Engineer: The target is a ROK family protein from Actinomycetes.

Target sequence: MVRRRAGAGAAAIALIGSGVGACVDHGDILAEDRTSLALEWGHTTVQLRGRRCRCGSIGCLEAYAGAEALRERWREAGGPLPEDADDETALAALLAAAYPPPGGPAPDRIALSLLDETAECLGAALADLVNLFLPERILLGGWAGLLLGPHLLPEIRRYANEYALRHAAARTTIEMGRLGPDAVTVGAATLPLADFLTRGGSRPAPGPRPEGTGAPSRTATEAVRNRHRTRAS

Starting binder: GEEQMEFIGDVFEPTLEDLQEFSESDNEEIAKYATEAYNLMKKFAKSYEKDEMNYEEQMELIKKIAKVLKDLFEAYAQ

Co-folded model of the target and the binder:
């Protein structure tokens, strides 16, 4: 727990990038191990018999709400994308289609529908965090989360309130995460999660194949630091 | 419509303050990406406010912002 945290309850960080993950920063728990509880939240099931996830499971939140998943869902819906569009390009195209500037084309109904479904998946999955961890705050972040949130946050909140236990929801706020001090304070505790989100949320292939970086984790473990060396380094 | 535009502006301003602080980071990668993200997001917010951005410009700017934010979050992971 951050020391002065008045609520003293857990704060949950939901990070949306190419993949999806979360951590919970609970005072008593974090004071003991100093790390947030990193959660495989992105691989919880939001849809039985749903989309296949890259992790090998079916129906994962990440398969609906990650930027990689949004790219595939937009393409499958007939959204125009270059064959080799990356997740950033696809998210930009989806958002521009859903929320064009004034005087531009009408909002694309398929894009809007896709984003509403995404907001519901996120809301339902956040309700699970609310019910399980009773956080005082849930902060939405990650590179895709910061772009999606301005458009989706009202609906995400509405869906989360619908799916969560009423008393738990009444004690929880869902907000956009900030990059400044909050990101830095939680960042040290979420380094593995940030790496996970950057790589799309997949379980790492036996990464040691080429460089043997299955080095132990630890916070600051060599594994995290090795991310950028990569070659002989 | 208008709630969407107003909401976007409200969300970006606190982020711009954070990015400005991190543009002075001792970590050169963080400072670099924070500076770039600041400039791009400030440009987006101003163009949106003045209604000066067409569809293609909006999409391209969002894409640039997404790419630099992804780089910034990756730099945090180091």
């Amino acid at each position: 727990m951050v020391r002065r945290r008045a609520g003293a309850g857990a704060a949950a960080i939901a990070l949306i990038g190419s993949g999806v993950g979360a951590c919970v920063d609970h005072g008593d728990i974090l004071a003991e191990d100093r790390t947030s509880l990193a959660l495989e939240w992105g691989h919880t099931t939001v849809q039985l018999r749903g989309r296949r996830c890259r992790c090998g499971s079916i129906g994962c939140l990440e398969a609906y709400a990650g930027a990689e998943a949004l790219r595939e869902r937009w393409r499958e819906a007939g959204g125009p994308l270059p064959e080799d569009a990356d997740d950033e390009t696809a998210l930009a195209a989806l958002l521009a289609a859903a929320y064009p500037p004034p005087g531009g084309p009408a909002p694309d109904r398929i894009a809007l529908s896709l984003l509403d479904e995404t907001a519901e998946c996120l809301g339902a999955a956040l309700a699970d965090l609310v019910n399980l961890f009773l956080p005082e705050r849930i902060l939405l972040g990650g590179w895709a989360g910061l772009l999606l949130g301005p458009h989706l946050l009202p609906e995400i909140r509405r869906y989360a309130n619908e799916y969560a236990l009423r008393h738990a929801a009444a004690r929880t706020t869902i907000e956009m995460g900030r990059l400044g001090p909050d990101a830095v304070t939680v960042g040290a505790a979420t380094l593995p999660l940030a790496d996970f989100l950057t790589r799309g949320g997949s379980r790492p292939a036996p990464g040691p194949r080429p460089e043997g970086t299955g080095a132990p984790s630890r916070t600051a473990t060599e594994a995290v630091r090795n991310r950028h060396r990569t070659r002989a380094s | 419509g208008e709630e969407q535009m107003e909401f976007i502006g409200d969300v970006f301003e606190p982020t711009l303050e954070d990015l400005q602080e991190f543009s002075e980071s001792d970590n050169e990668e963080i400072a670099k990406y924070a500076t770039e993200a600041y400039n791009l997001m400030k440009k987006f917010a101003k163009s949106y406010e003045k209604d000066e951005m067409n569809y293609e410009e909006q999409m391209e700017l969002i894409k640039k912002i997404a790419k630099v934010l992804k780089d910034l979050f990756e730099a945090y992971a180091q």

All structures and outcomes here are computed rather than measured, with changes in binding reflecting how a structure prediction model rates each variant's interface.

The first candidate changes the binder's Phe7 to Tyr, Lys70 to Arg and Glu74 to Lys. What do the original residues touch?

Analyst: On the target, Phe7 grazes Pro150, Glu74 meets Thr198, and Lys70 lies against Trp143 while forming a salt bridge with Glu88. The calculation disfavors this candidate and gives it no reliable placement. Arginine keeps the charge, but its broader tip may fit less well.

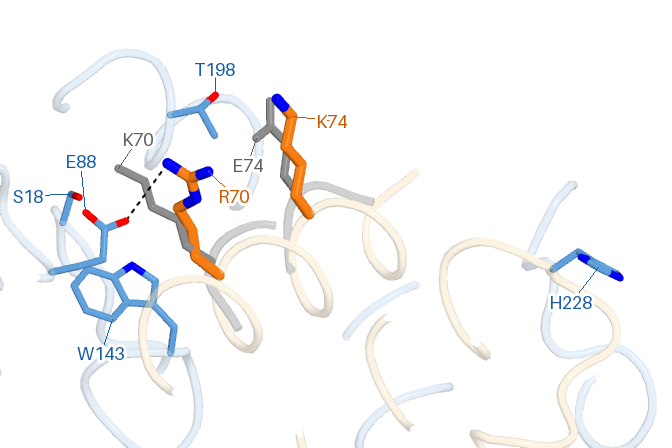
Lys70 to Arg and Glu74 to Lys near target Glu88, Trp143 and Thr198, with old side chains gray, new ones orange and target residues blue. In every panel, a dashed line is a polar contact in that particular model; a bond that most other predictions lack is treated as absent in the text.

Engineer: What about Asn54 to Ser, Ala66 to Leu and Lys70 to Arg?

Analyst: Asn54, in a binder loop, brushes target Pro101. Ala66, like Lys70 in the binder's third helix, sits against target Glu88 and Trp143. This set is strongly disfavored, and its position is uncertain. Leucine may crowd a space suited to alanine.

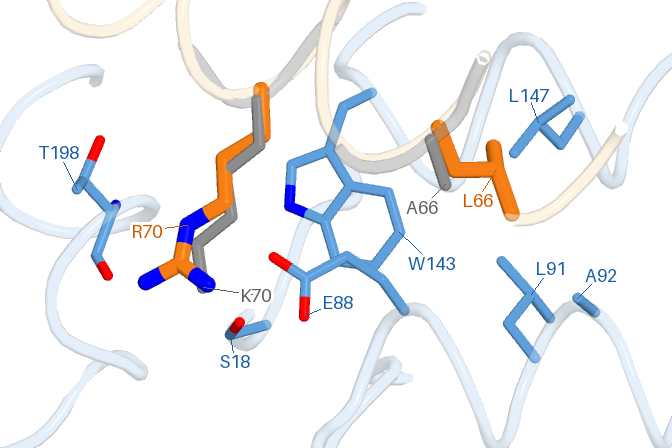
Ala66 to Leu and Lys70 to Arg, overlaid on the earlier pose near target Glu88 and Trp143.

Engineer: And Gln4 to His, Lys70 to Arg and Phe73 to Glu?

Analyst: Besides Lys70's salt bridge, these involve Gln4's contact with target Tyr99 and His151, and Phe73's with Gly142, Trp143, Leu146 and Leu179. The calculation disfavors them, offering no dependable arrangement. Burying a carboxylate in that greasy patch is probably costly.

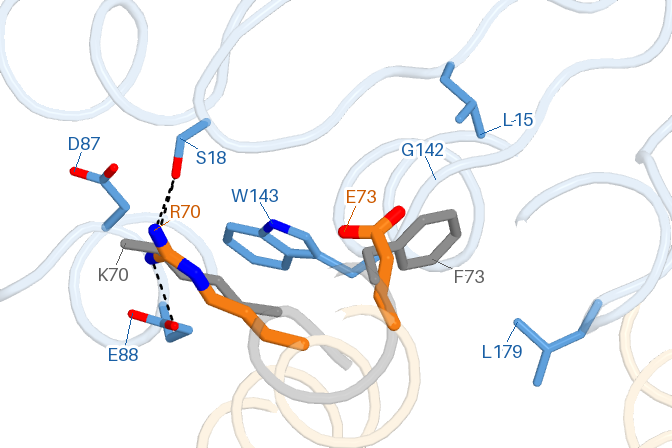
Lys70 to Arg and Phe73 to Glu near target Glu88, Trp143 and Leu179.

Engineer: Suppose we change Ala66 to Tyr and Glu74 to Thr.

Analyst: Ala66 faces target Glu88 and Trp143, and Glu74 reaches Thr198. The pair is disfavored, with no clear binding geometry. Bulk at binder position 66 is again a suspect, though the other edit could contribute.

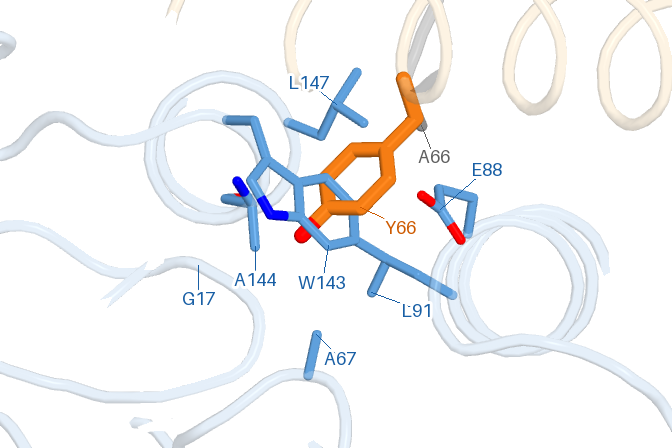
Ala66 to Tyr, overlaid on the earlier pose near target Glu88, Trp143 and Leu147.

Engineer: How do Leu69 to Asn and Glu74 to His fare?

Analyst: Leu69 rests on target Trp143 and Leu146, while Glu74 borders Thr198. The calculation goes heavily against this candidate and cannot place it reliably. A small polar amide would likely cover those hydrophobic residues poorly.

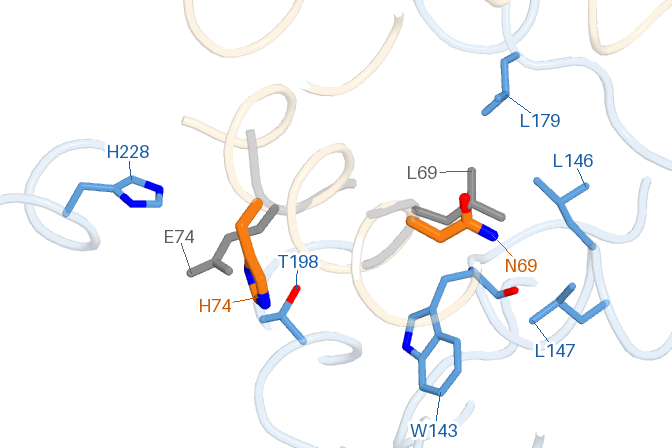
Leu69 to Asn and Glu74 to His, overlaid on the earlier pose near target Trp143, Leu146 and Thr198.

Engineer: What about Gln4 to Met with Leu69 to Phe?

Analyst: Gln4 adjoins target Tyr99 and His151, and Leu69 covers Trp143 and Leu146. This too is strongly disfavored, its docking unresolved. Phenylalanine is hydrophobic, so position 69 may need leucine's shape as well, but neither replacement there comes alone.

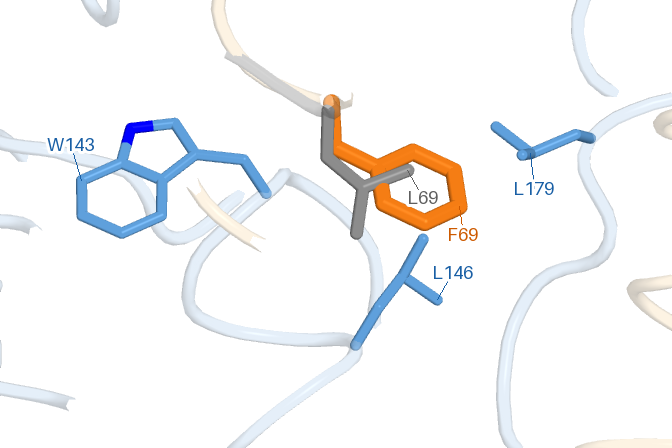
Leu69 to Phe, overlaid on the earlier pose near target Trp143, Leu146 and Leu179.

Engineer: Take Asp51 to Lys, Lys63 to Glu and Tyr76 to Lys.

Analyst: They touch target Pro102, Thr89 and Val184, respectively. The calculation disfavors the combination by a wide margin, and no trustworthy complex emerges. Every edit alters charge, and glutamate at 63 might be repelled by the target's nearby Asp86 and Glu88.

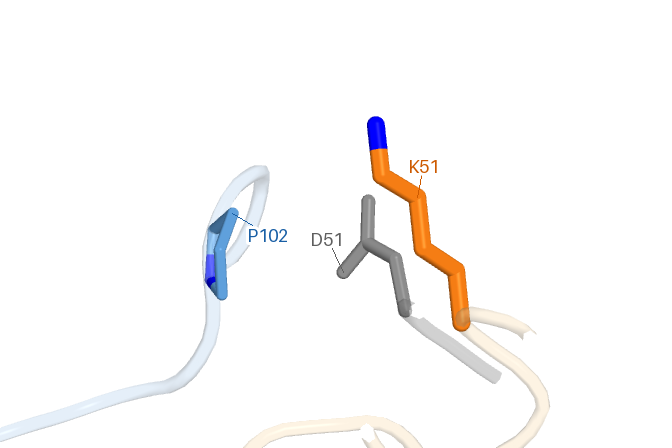
Asp51 to Lys, overlaid on the earlier pose beside target Pro102.

Engineer: And Phe22 to Leu, Gln58 to Ser and Lys70 to Arg?

Analyst: Phe22, in the binder's first helix, meets target Leu179 and Gly180. Gln58 skims Ala96 and Tyr99 through Pro101, and Lys70 pairs with Glu88. The candidate is disfavored and its placement doubtful. Shorter side chains may give up contact, and Arg70 remains a suspect. The starting binder is still the best design so far.

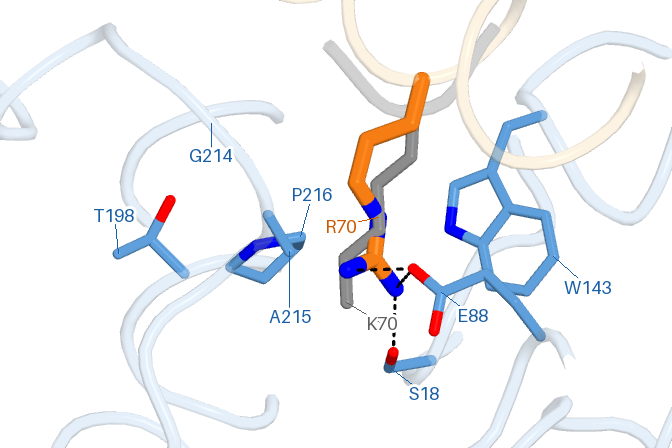
Lys70 to Arg near target Ser18, Glu88 and Trp143.

Engineer: What happens with Phe12 to Tyr, Glu21 to Asp and Ile62 to Leu?

Analyst: Phe12 lies against target Pro150, Glu21 has no lasting contact, and Ile62 touches Ala92, Leu95 and Leu147. The calculation strongly favors this candidate, which becomes the best design so far.

Tyr12 keeps Pro150, adds contact with Leu147 and hydrogen bonds to its backbone. Leu62 trades Leu147 for Ala96, while Asp21 stays uninvolved. Elsewhere, binder Tyr48 gains target Pro101, and binder Tyr55 loses Pro105. The added hydroxyl and leucine's different branching plausibly improve the fit, but their shares cannot be separated.

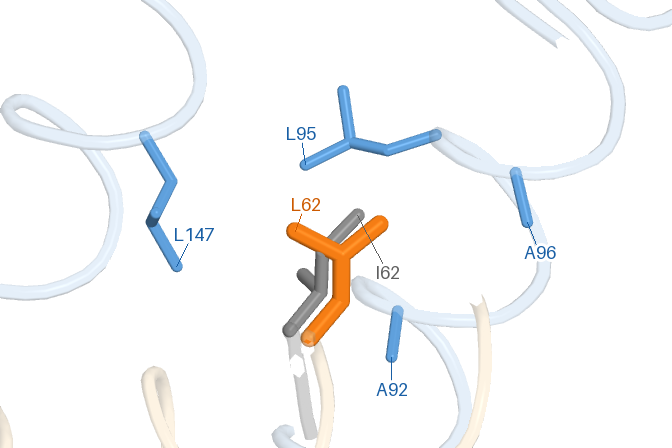
Ile62 to Leu among target Ala92, Leu95, Ala96 and Leu147.

Engineer: Building on that, what about Lys63 to Ala, Ala66 to Leu and Lys70 to Arg?

Analyst: Lys63 touches target Thr89, and the other two face Glu88 and Trp143. Against the new best, this is sharply disfavored, without a settled orientation. It repeats Leu66 and Arg70, so crowding around Trp143 is a possible cause.

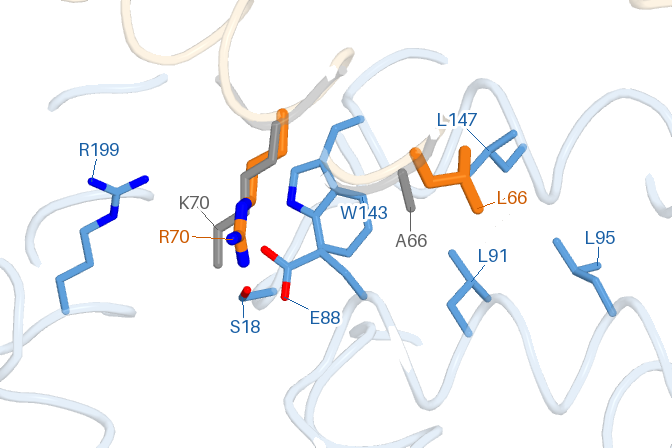
Ala66 to Leu and Lys70 to Arg, overlaid on the earlier pose near target Glu88 and Trp143.

Engineer: And Gln4 to His with Phe73 to Glu?

Analyst: Gln4 now has no persistent contact, while Phe73 still fills the patch around target Trp143 and Leu179. The calculation strongly disfavors the pair and leaves the complex ill defined. Exchanging that ring for a charge seems the likelier cause.

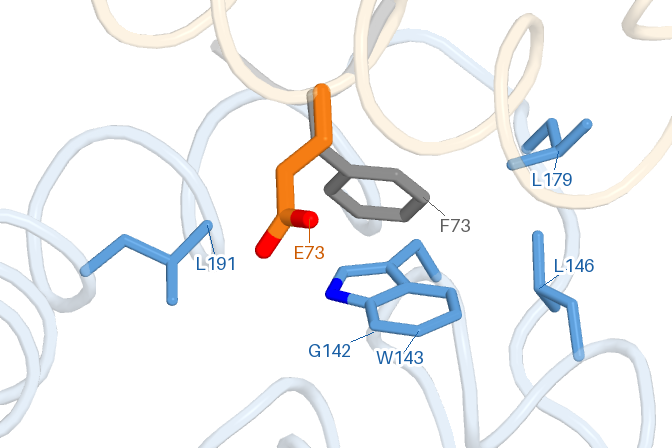
Phe73 to Glu, overlaid on the earlier pose near target Gly142, Trp143, Leu146 and Leu179.

Engineer: Consider Glu74 to Leu and Ala77 to Tyr.

Analyst: Neither residue consistently touches the target in the best design so far. The edits are heavily disfavored, with no reliable docking. The existing contacts don't explain why.

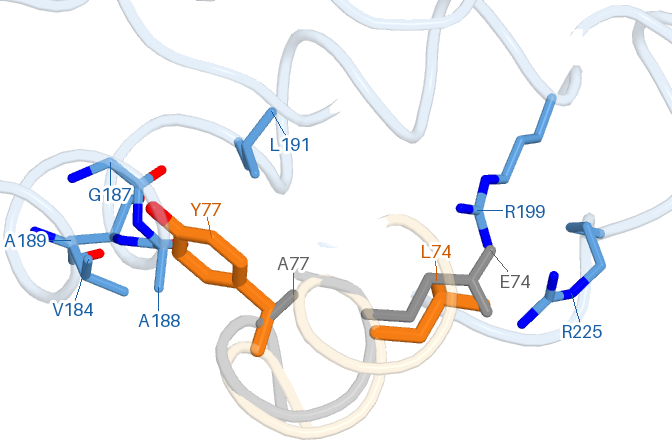
Glu74 to Leu and Ala77 to Tyr, overlaid on the earlier pose near target Val184, Leu191 and Arg199.

Engineer: What of Val11 to Trp, Glu74 to Trp and Gln78 to Leu?

Analyst: Val11 leans on target Pro150, while the others make no regular contact. The calculation comes out far against this candidate, leaving its position unclear. Tryptophan may be too large for valine's place.

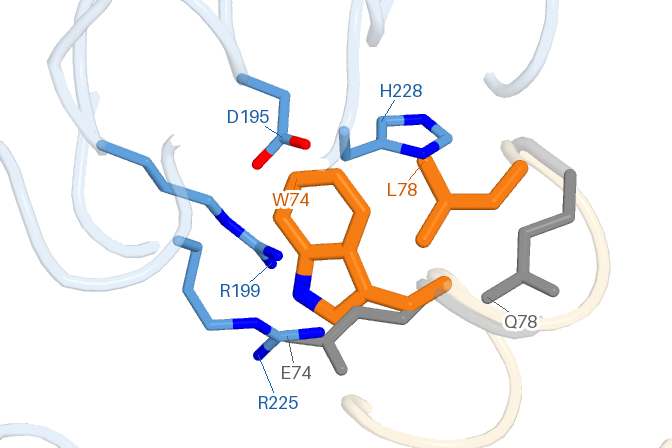
Glu74 to Trp and Gln78 to Leu, overlaid on the earlier pose near target Asp195, Arg199 and Arg225.

Engineer: How about Lys63 to Ala with Tyr76 to Met?

Analyst: Lys63 meets target Thr89, and Tyr76 meets Val184. This pair is strongly favored and carries forward as the best design so far.

Ala63 still touches Thr89, and Met76 has no stable contact. Binder Tyr55 gains a hydrogen bond to target Ala93's backbone and contact with Ala97. Trimming these side chains may let the helix settle differently, though neither edit is isolated. Ala63 also appears in an earlier loss, which points toward its companions there, Leu66 and Arg70.

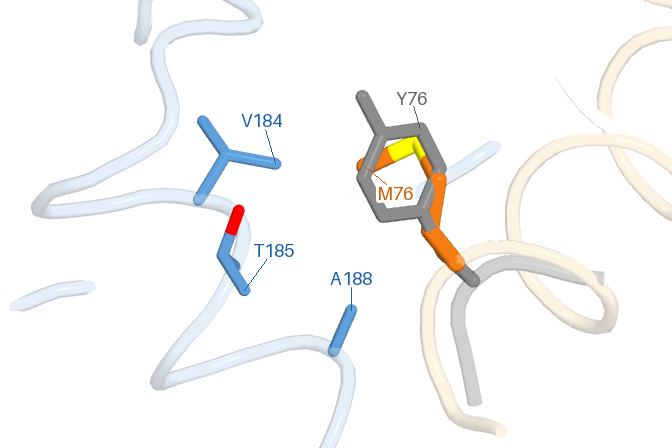
Tyr76 to Met near target Val184, Thr185 and Ala188.

Engineer: And Pro14 to Tyr, Ala66 to Leu and Phe73 to Glu?

Analyst: Pro14 touches target Arg178, while Ala66 and Phe73 both contact Trp143. The calculation strongly disfavors the set and finds no convincing placement. Leu66 and Glu73 may again disrupt hydrophobic packing, obscuring any effect of Tyr14.

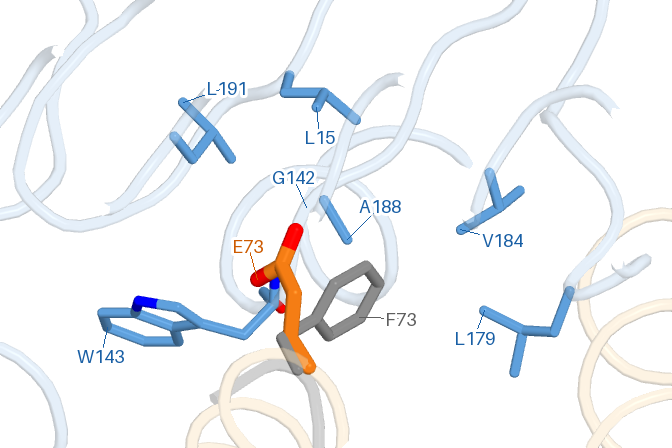
Phe73 to Glu, overlaid on the earlier pose near target Gly142, Trp143 and Leu179.

Engineer: Which design is best overall?

Analyst: The one combining Phe12 to Tyr, Glu21 to Asp, Ile62 to Leu, Lys63 to Ala and Tyr76 to Met. It is strongly favored over the start, with a confidently predicted interface.

Final binder: GEEQMEFIGDVYEPTLEDLQDFSESDNEEIAKYATEAYNLMKKFAKSYEKDEMNYEEQMELLAKIAKVLKDLFEAMAQ

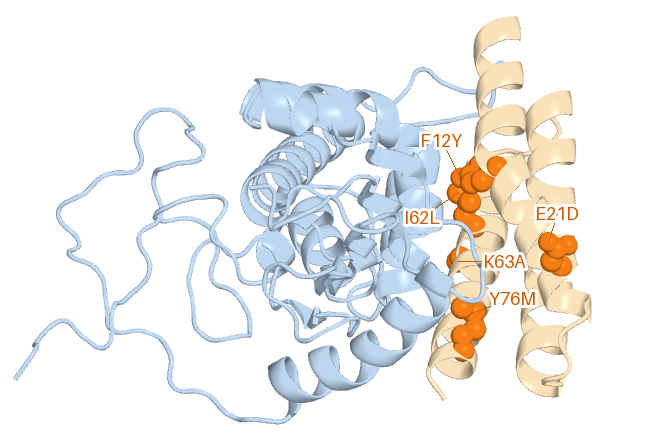
The final complex, with the target pale blue, the binder pale orange and side chains differing from the start as orange spheres.

Engineer: What does this target want from a binder?

Analyst: The predictions favor a closely fitted hydrophobic third helix: Met59 and Leu62 against target Ala92, small Ala63 by Thr89, and Ala66, Leu69 and Phe73 around Trp143. Beside these, binder Lys67 and Lys70 form salt bridges with target Asp86 and Glu88.

In the first helix, acidic Glu17 and Asp18 pair with target Arg178, and Phe22 covers Leu179. Val11 and Tyr12 meet Pro150, with Tyr12 now hydrogen bonding to His151. Binder Tyr48, Asp51, Tyr55 and Gln58 supply polar groups that bond to the target's backbone.

The predictions argue against bulk at binder position 66, asparagine or phenylalanine at 69, arginine at 70, glutamate at 73 and large hydrophobic additions at the C-terminal end. Each comes only with other edits, so these cautions remain inferences.